Q: What surface does the binder cover on this target, a DUF59 domain-containing protein from an Armatimonadota bacterium?

Target: MRQPWHRAADQPAADTPPASAPVVVAPPDEDAIREALRECYDPEIPINIIDLGLVYHIEVSPEGQVRLEMTLTAVGCPEADRLVAEVQERVEQVPGVTACTVALVWNPPWNPEMMSDEGRVMLRILGFG

Starting binder: RFPFRRFKNRRELYRYMRRLARDNGMSDRIRRMVEYQYRRYQDSDFDRQFYRIYYNLVAYLNQ

A: It covers a hydrophobic patch formed by the target's Val121, Met122, Ile125 and Leu126, on a helix near the C terminus, along with Tyr41 in a neighboring loop. The target's charged Glu35, Arg38, Asp51, Glu118 and Arg124 border the site. The binder meets it mainly with its second and third helices. All structures and binding changes here are computed, not measured in the lab.

Q: Each variant carries mutations in the binder and is compared with the parent, the best design so far. True or false: Arg40Leu/Ile53Phe is predicted to outperform the starting binder.

A: False, it is predicted to do far worse. In the parent, Arg40 on the second helix only grazes the target's Pro43 and Pro46, while Ile53 on the third rests against the target's Leu126. The variant has no reliable docked arrangement, so its contacts are unknown. A rigid phenyl ring may fit poorly where isoleucine sits, but either mutation could be responsible.

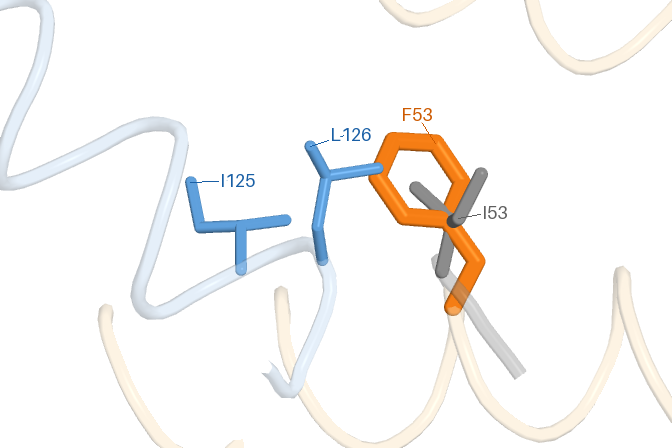
Ile53Phe near the target's Ile125 and Leu126, with the old side chain in gray, the new one in orange and target residues in blue. These views use one predicted model apiece and draw its polar contacts as dashes; only those that persist from model to model count as bonds in the text.

Q: Would Tyr36Trp/Leu57Asp make the binder better?

A: Probably not; it looks much worse. The parent's Tyr36 lies against the target's Tyr41, and its Leu57 against the target's Ile125. No dependable complex emerges for the variant. Putting a carboxylate against a hydrocarbon side chain is usually costly, and the larger tryptophan may add a problem of fit.

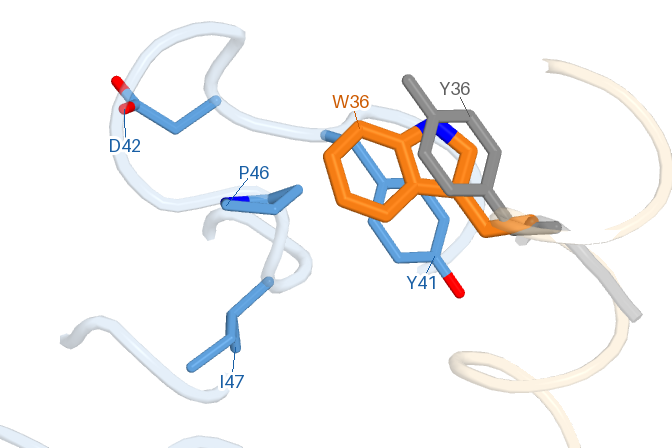
Tyr36Trp, laid onto the parent's pose, with the target's Tyr41, Asp42, Pro46 and Ile47.

Q: Would Met33Phe/Ala59Glu be a gain or a loss for predicted binding?

A: A gain, and this becomes the parent. Phe33, on the second helix, touches the target's Met122, Ile125 and Leu126 just as methionine does. A flat, less flexible ring may fill that hydrophobic space better. Position 59 has no lasting target contact either way, though its share cannot be separated. The gain comes despite the binder's Arg32 losing a backbone hydrogen bond with the target's Tyr41.

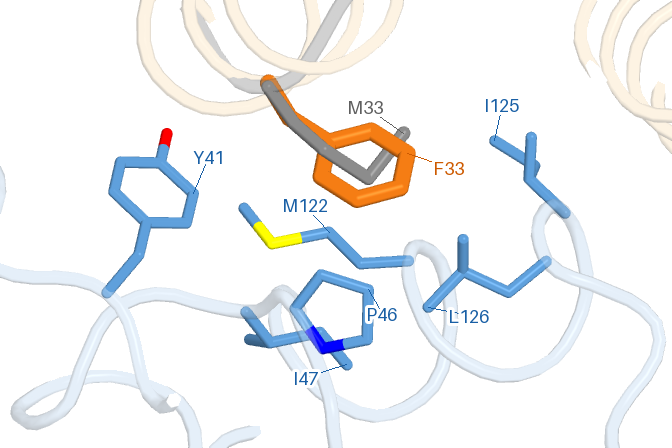
Met33Phe with target residues including Met122, Ile125 and Leu126.

Q: With Ile30Pro/Arg32Met/Phe33Glu, would the binder be expected to hold the target more firmly?

A: No, far less firmly. The parent's Ile30 covers the target's Val121 and Met122, Arg32 forms a salt bridge with the target's Glu35, and Phe33 sits on the hydrophobic patch. The variant cannot be placed with confidence. Each mutation is a plausible cause: proline can distort a helix, methionine cannot pair with a charge, and glutamate suits an oily surface poorly.

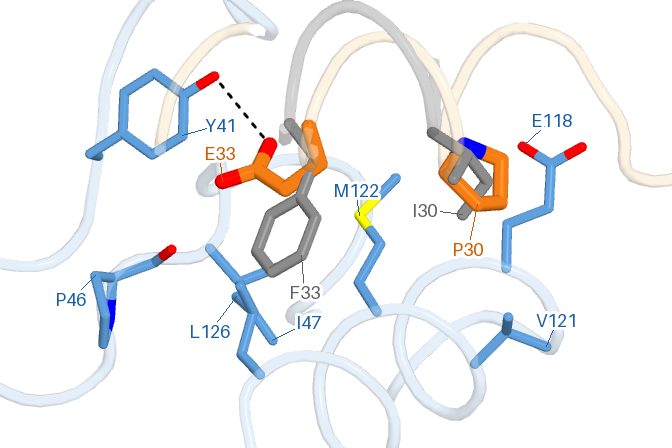
Phe33Glu and Ile30Pro with target residues including Glu118, Val121, Met122 and Leu126.

Q: Is predicted binding preserved, improved or reduced following Arg29Lys/Arg52Tyr?

A: Reduced. The parent's Arg29 makes salt bridges with the target's Asp51 and Glu118. Lys29 still lies against the target's Glu118 and near the like charge of its Arg38, but forms neither bridge, perhaps because it lacks arginine's reach and broad guanidinium group. Tyr52 also gives up the hydrogen bond from Arg52 to the backbone of the target's Leu126. Either loss could matter.

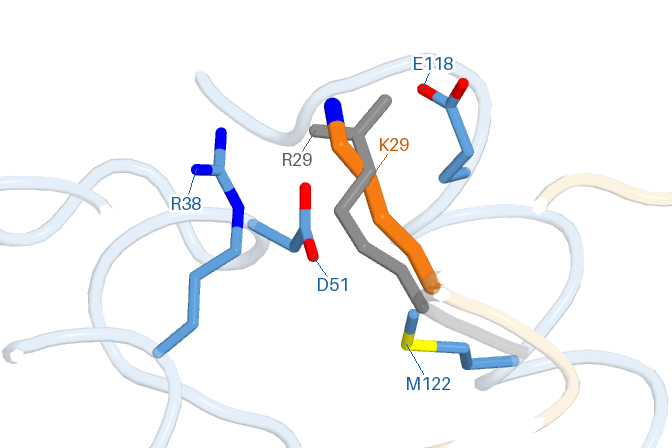
Arg29Lys with the target's Arg38, Asp51, Glu118 and Met122.

Q: True or false: Asn24Gln/Arg31Leu/Ile53Leu is predicted to outperform the parent.

A: True, and it becomes the new parent. Where Ile53 touches only the target's Leu126, Leu53 reaches the target's Ile125 as well. Leucine's different branching may suit this surface, and it favors helices. Positions 24 and 31 make no steady target contact before or after, but they could contribute through the fold.

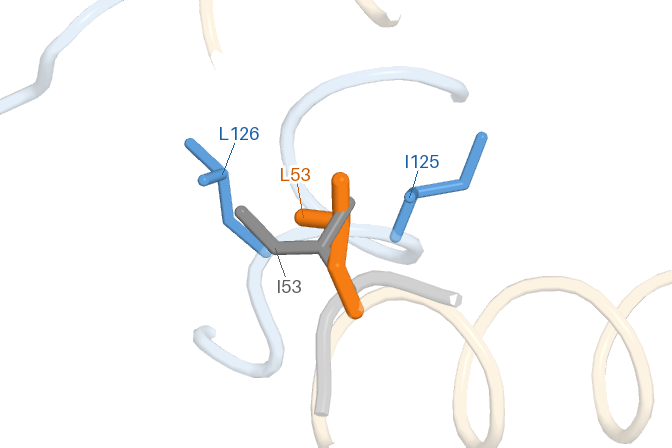
Ile53Leu with the target's Ile125 and Leu126.

Q: Would Tyr36Leu/Asn56Val/Gln63Glu make the binder better?

A: Probably not; it looks far worse. Besides Tyr36 on the target's Tyr41, the parent has Asn56 lying against the target's Ile125 and hydrogen bonding to its backbone. The terminal Gln63 just brushes the target's Arg124. The variant's placement is uncertain, but valine's side chain cannot make that hydrogen bond and leucine lacks a ring, which may explain the drop.

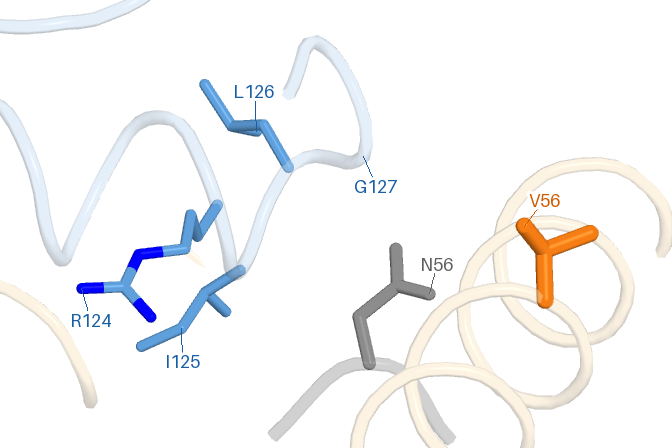
Asn56Val, laid onto the parent's pose, with the target's Arg124, Ile125, Leu126 and Gly127.

Q: Would Phe33Tyr/Tyr60Phe be a gain or a loss in the predictions?

A: A large loss. Tyr33 keeps the hydrophobic partners of Phe33, adds the target's Tyr41 and Ile47, and hydrogen bonds to the backbone of the target's Pro46. On the third helix, Tyr60 touches the target's Val121 and Arg124, whereas Phe60 keeps only Val121. Burying a hydroxyl at 33 may cost more than it returns, or the hydroxyl at 60 may be important. Extra contacts do not guarantee a better design.

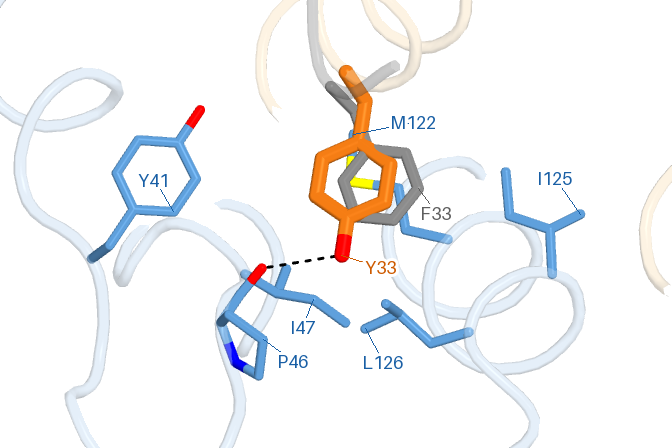
Phe33Tyr with the target's Tyr41, Pro46, Ile47, Met122, Ile125 and Leu126.

Q: With Tyr36Glu alone, would the modelled binder hold on more firmly?

A: No, much less firmly. Glu36 trades the ring's packing against the target's Tyr41 for a hydrogen bond to it. The binder's Gln37 also loses its hydrogen bond to the backbone of the target's Pro46, and Arg40 no longer rests on that proline. This single mutation suggests that Tyr36 helps seat the whole stretch of helix against the target's loop.

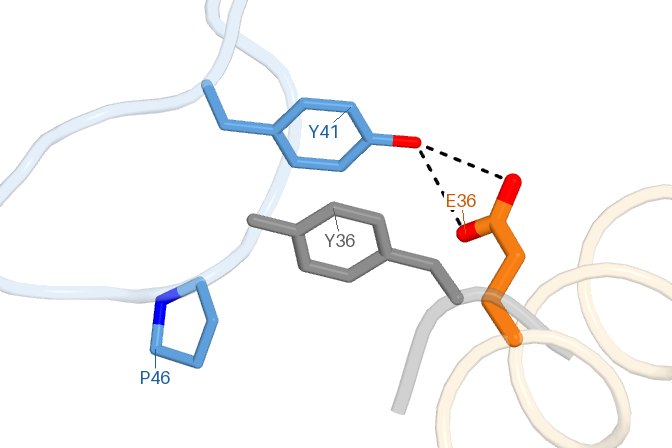
Tyr36Glu with the target's Tyr41 and Pro46.

Q: Is predicted binding preserved, improved or reduced following Pro3Arg?

A: Improved, so Arg3 is carried forward. Neither residue, in the binder's N-terminal loop, has a steady target contact, so the contacts do not explain the gain. An effect on loop shape or overall charge is possible.

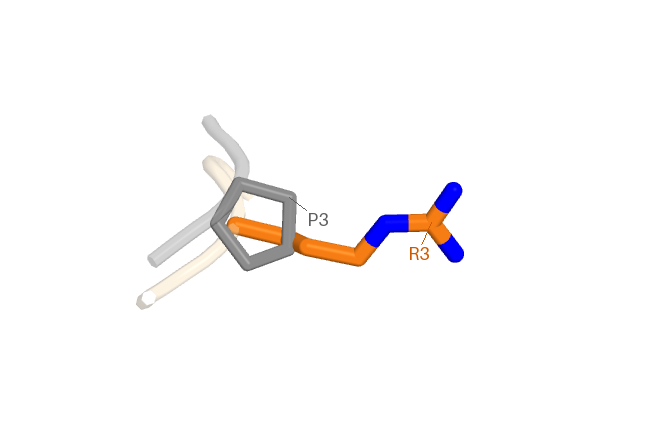
Pro3Arg, with no target residue close enough to draw.

Q: True or false: Arg1Gln/Ala21Ile/Asp47Phe is predicted to outperform the parent.

A: True, and all three mutations are kept. They lie at the N terminus, on the first helix and on the third, and none of these positions engages the target before or after. The binder's Leu53 even loses touch with the target's Leu126. The larger hydrophobic side chains might stabilize the binder itself, but the interface offers no explanation.

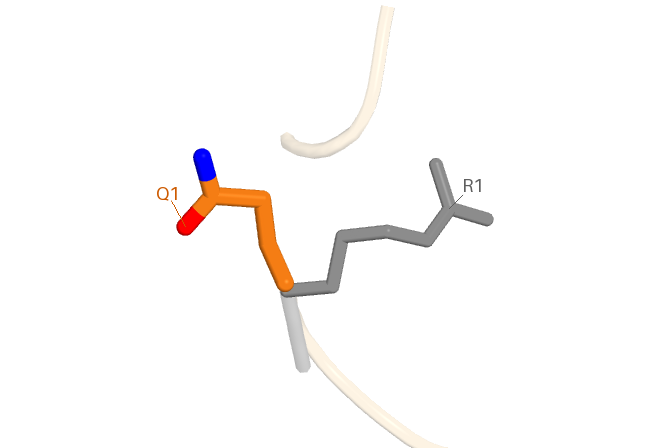
Arg1Gln, with no target residue near enough to show.

Q: Would Val58Ile make the binder better?

A: Probably not; it looks unchanged, and the parent stays. Neither side chain at this third-helix position holds a contact with the target, so an added methylene group plausibly matters little.

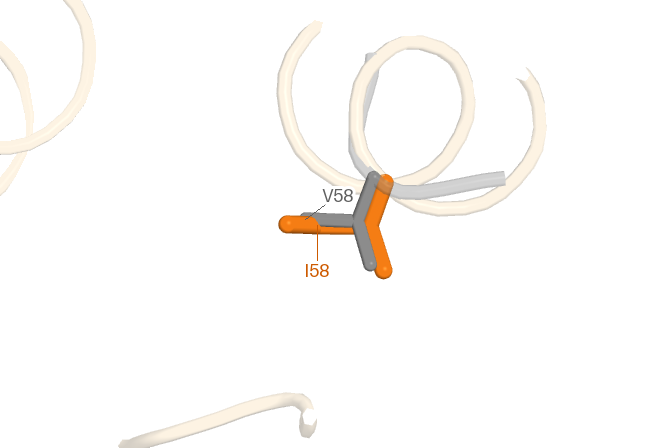
Val58Ile, with no target residue within drawing range.

Q: Would Asn9Thr/Arg10Phe/Gln49Glu be a gain or a loss for computed binding?

A: A loss. Positions 9 and 10 sit where the first helix begins, and 49 is on the third. None has a steady target contact in either design, leaving the cause unclear. The variant is less positively charged, and the start of that first helix may be disturbed.

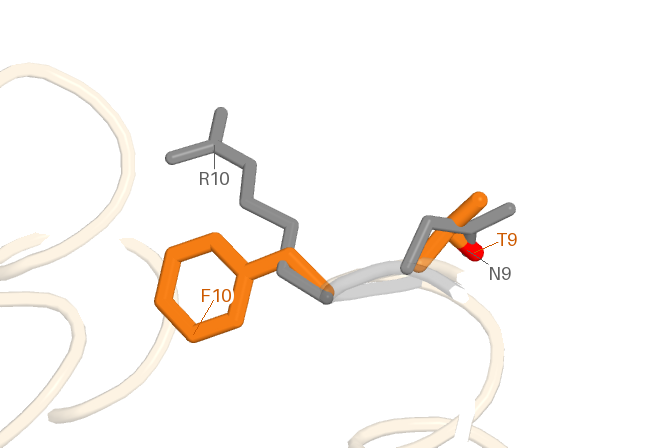
Asn9Thr and Arg10Phe, with no target residue close enough to draw.

Q: With Asn9Thr/Arg10Phe/Val58Ile, would the binder be expected to grip more firmly?

A: No, less firmly. Again, no altered position has a lasting contact with the target. Since Val58Ile alone makes little difference, suspicion falls on Asn9Thr/Arg10Phe, shared with the previous variant, though the two cannot be told apart.

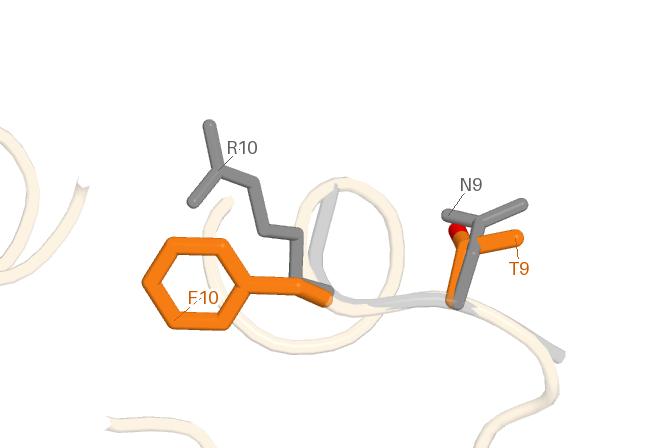
Asn9Thr and Arg10Phe in this variant, with no target residue near enough to show.

Q: Is predicted binding preserved, improved or reduced following Ser27Met/Ile30Leu/Tyr36Gln?

A: Greatly reduced. The parent's Ser27, in a loop, skims the target's Glu118, while Ile30 fits against the target's Glu118, Val121 and Met122. The variant yields no trustworthy complex. Taking the ring of Tyr36 off the target's Tyr41 is a likely cause, given Tyr36Glu, so this says little about the other two mutations.

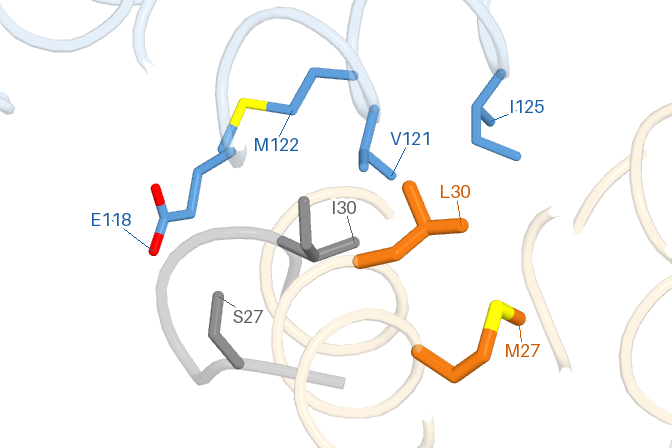
Ile30Leu and Ser27Met with the target's Glu118, Val121, Met122 and Ile125.

Q: True or false: Arg32Pro/Arg40Ser/Leu57Thr is predicted to outperform the parent.

A: False, it is predicted to underperform. Pro32 drops the salt bridge to the target's Glu35, Ser40 no longer reaches the target's Pro46, and the smaller, more polar Thr57 keeps only a faint touch on the target's Ile125. Elsewhere, the binder's Ser27 gains packing and a hydrogen bond with the target's Glu118, and Leu53 regains the target's Leu126, but these apparently do not compensate.

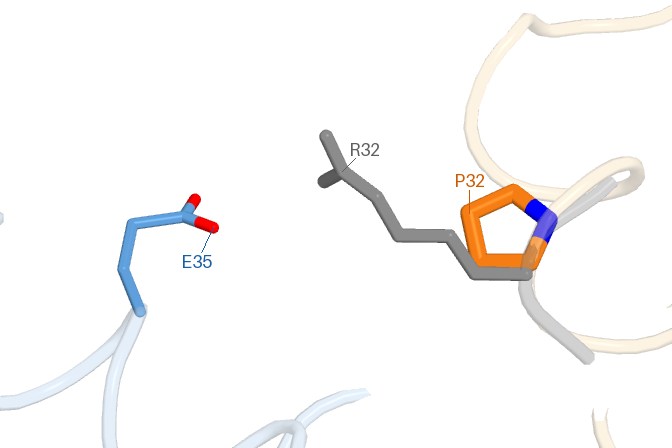
Arg32Pro with the target's Glu35.

Q: Would Phe33Tyr/Tyr36Phe/Tyr60His make the binder better?

A: Probably not; it looks much worse. The parent's rings at 33, 36 and 60 meet the target's hydrophobic patch, its Tyr41, and its Val121 and Arg124, respectively. All three positions stay aromatic, yet no convincing complex forms in the prediction. Ring size and hydroxyl placement may therefore matter, and both variants containing Tyr33 also alter Tyr60, so the blame cannot be divided.

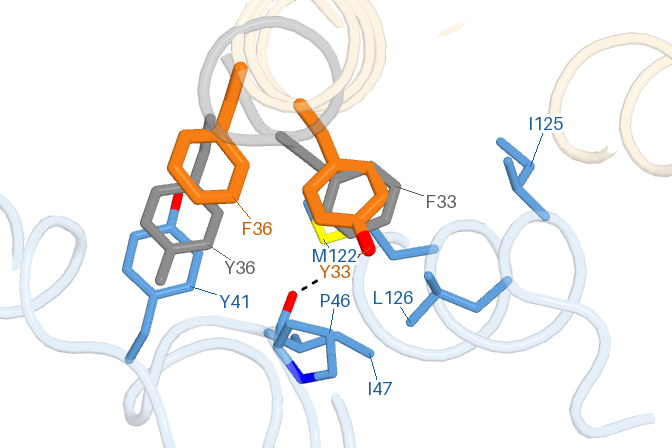
Phe33Tyr and Tyr36Phe with target residues including Tyr41, Pro46, Met122 and Leu126.

Q: Would Asp23Glu/Phe33Leu/Tyr60Glu be a gain or a loss for predicted binding?

A: A large loss. The parent's Asp23, on the first helix, has no steady target contact, and the variant's position on the target is unresolved. Leucine may underfill the space Phe33 occupies. Glutamate at 60 could in principle pair with the target's Arg124, but it offers little to the target's Val121.

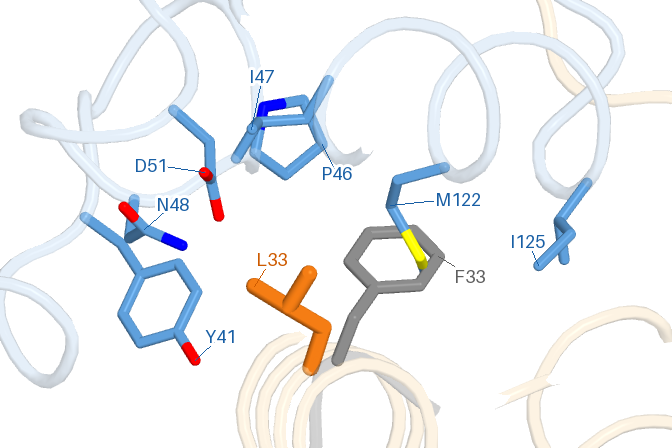
Phe33Leu with target residues including Tyr41, Ile47, Met122 and Ile125.

Q: Which design comes out best overall?

A: The one carrying Arg1Gln/Pro3Arg/Ala21Ile/Asn24Gln/Arg31Leu/Met33Phe/Asp47Phe/Ile53Leu/Ala59Glu. It is predicted to bind far better than the starting binder, with a confidently modelled interface. Of the mutated positions, only 33 and 53 steadily touch the target.

Final binder: QFRFRRFKNRRELYRYMRRLIRDQGMSDRILRFVEYQYRRYQDSDFFRQFYRLYYNLVEYLNQ

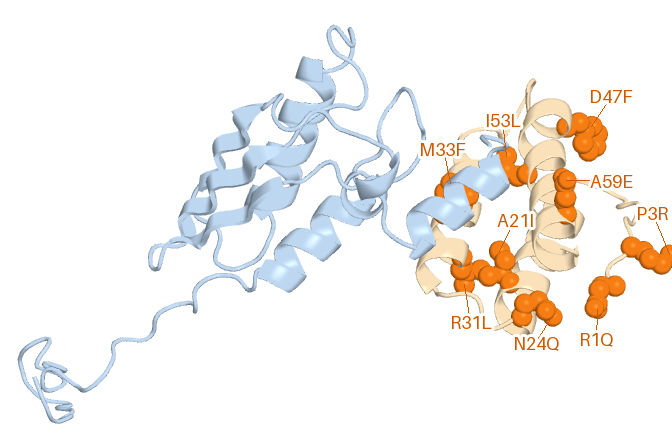
The final complex, with the target in pale blue, the binder in pale orange and side chains that differ from the start as orange spheres.

Q: What does this target want from a binder?

A: The predictions favor hydrophobic cover for the target's Val121, Met122, Ile125 and Leu126, supplied by the binder's Ile30, Phe33, Leu53 and Leu57. They favor tyrosine at binder position 36 against the target's Tyr41, the one contact tested by a single mutation, and at 60 against the target's Val121 and Arg124.

Around that core, they favor arginines at binder positions 29 and 32 for the target's Glu118 and Glu35, and Arg40 on the target's Pro46. They also retain amides: the binder's Gln37 and Asn56 bond to the target backbone at Pro46 and Ile125, and Gln63 to the target's Arg124.

They disfavor variants that put acids at binder positions 33, 36, 57 or 60, put proline in the second helix, or swap the interface rings even for close relatives. Most of that evidence comes from combined mutations, so it is less certain for any one position. Positions away from the interface also shift predicted binding in both directions and should not be assumed neutral.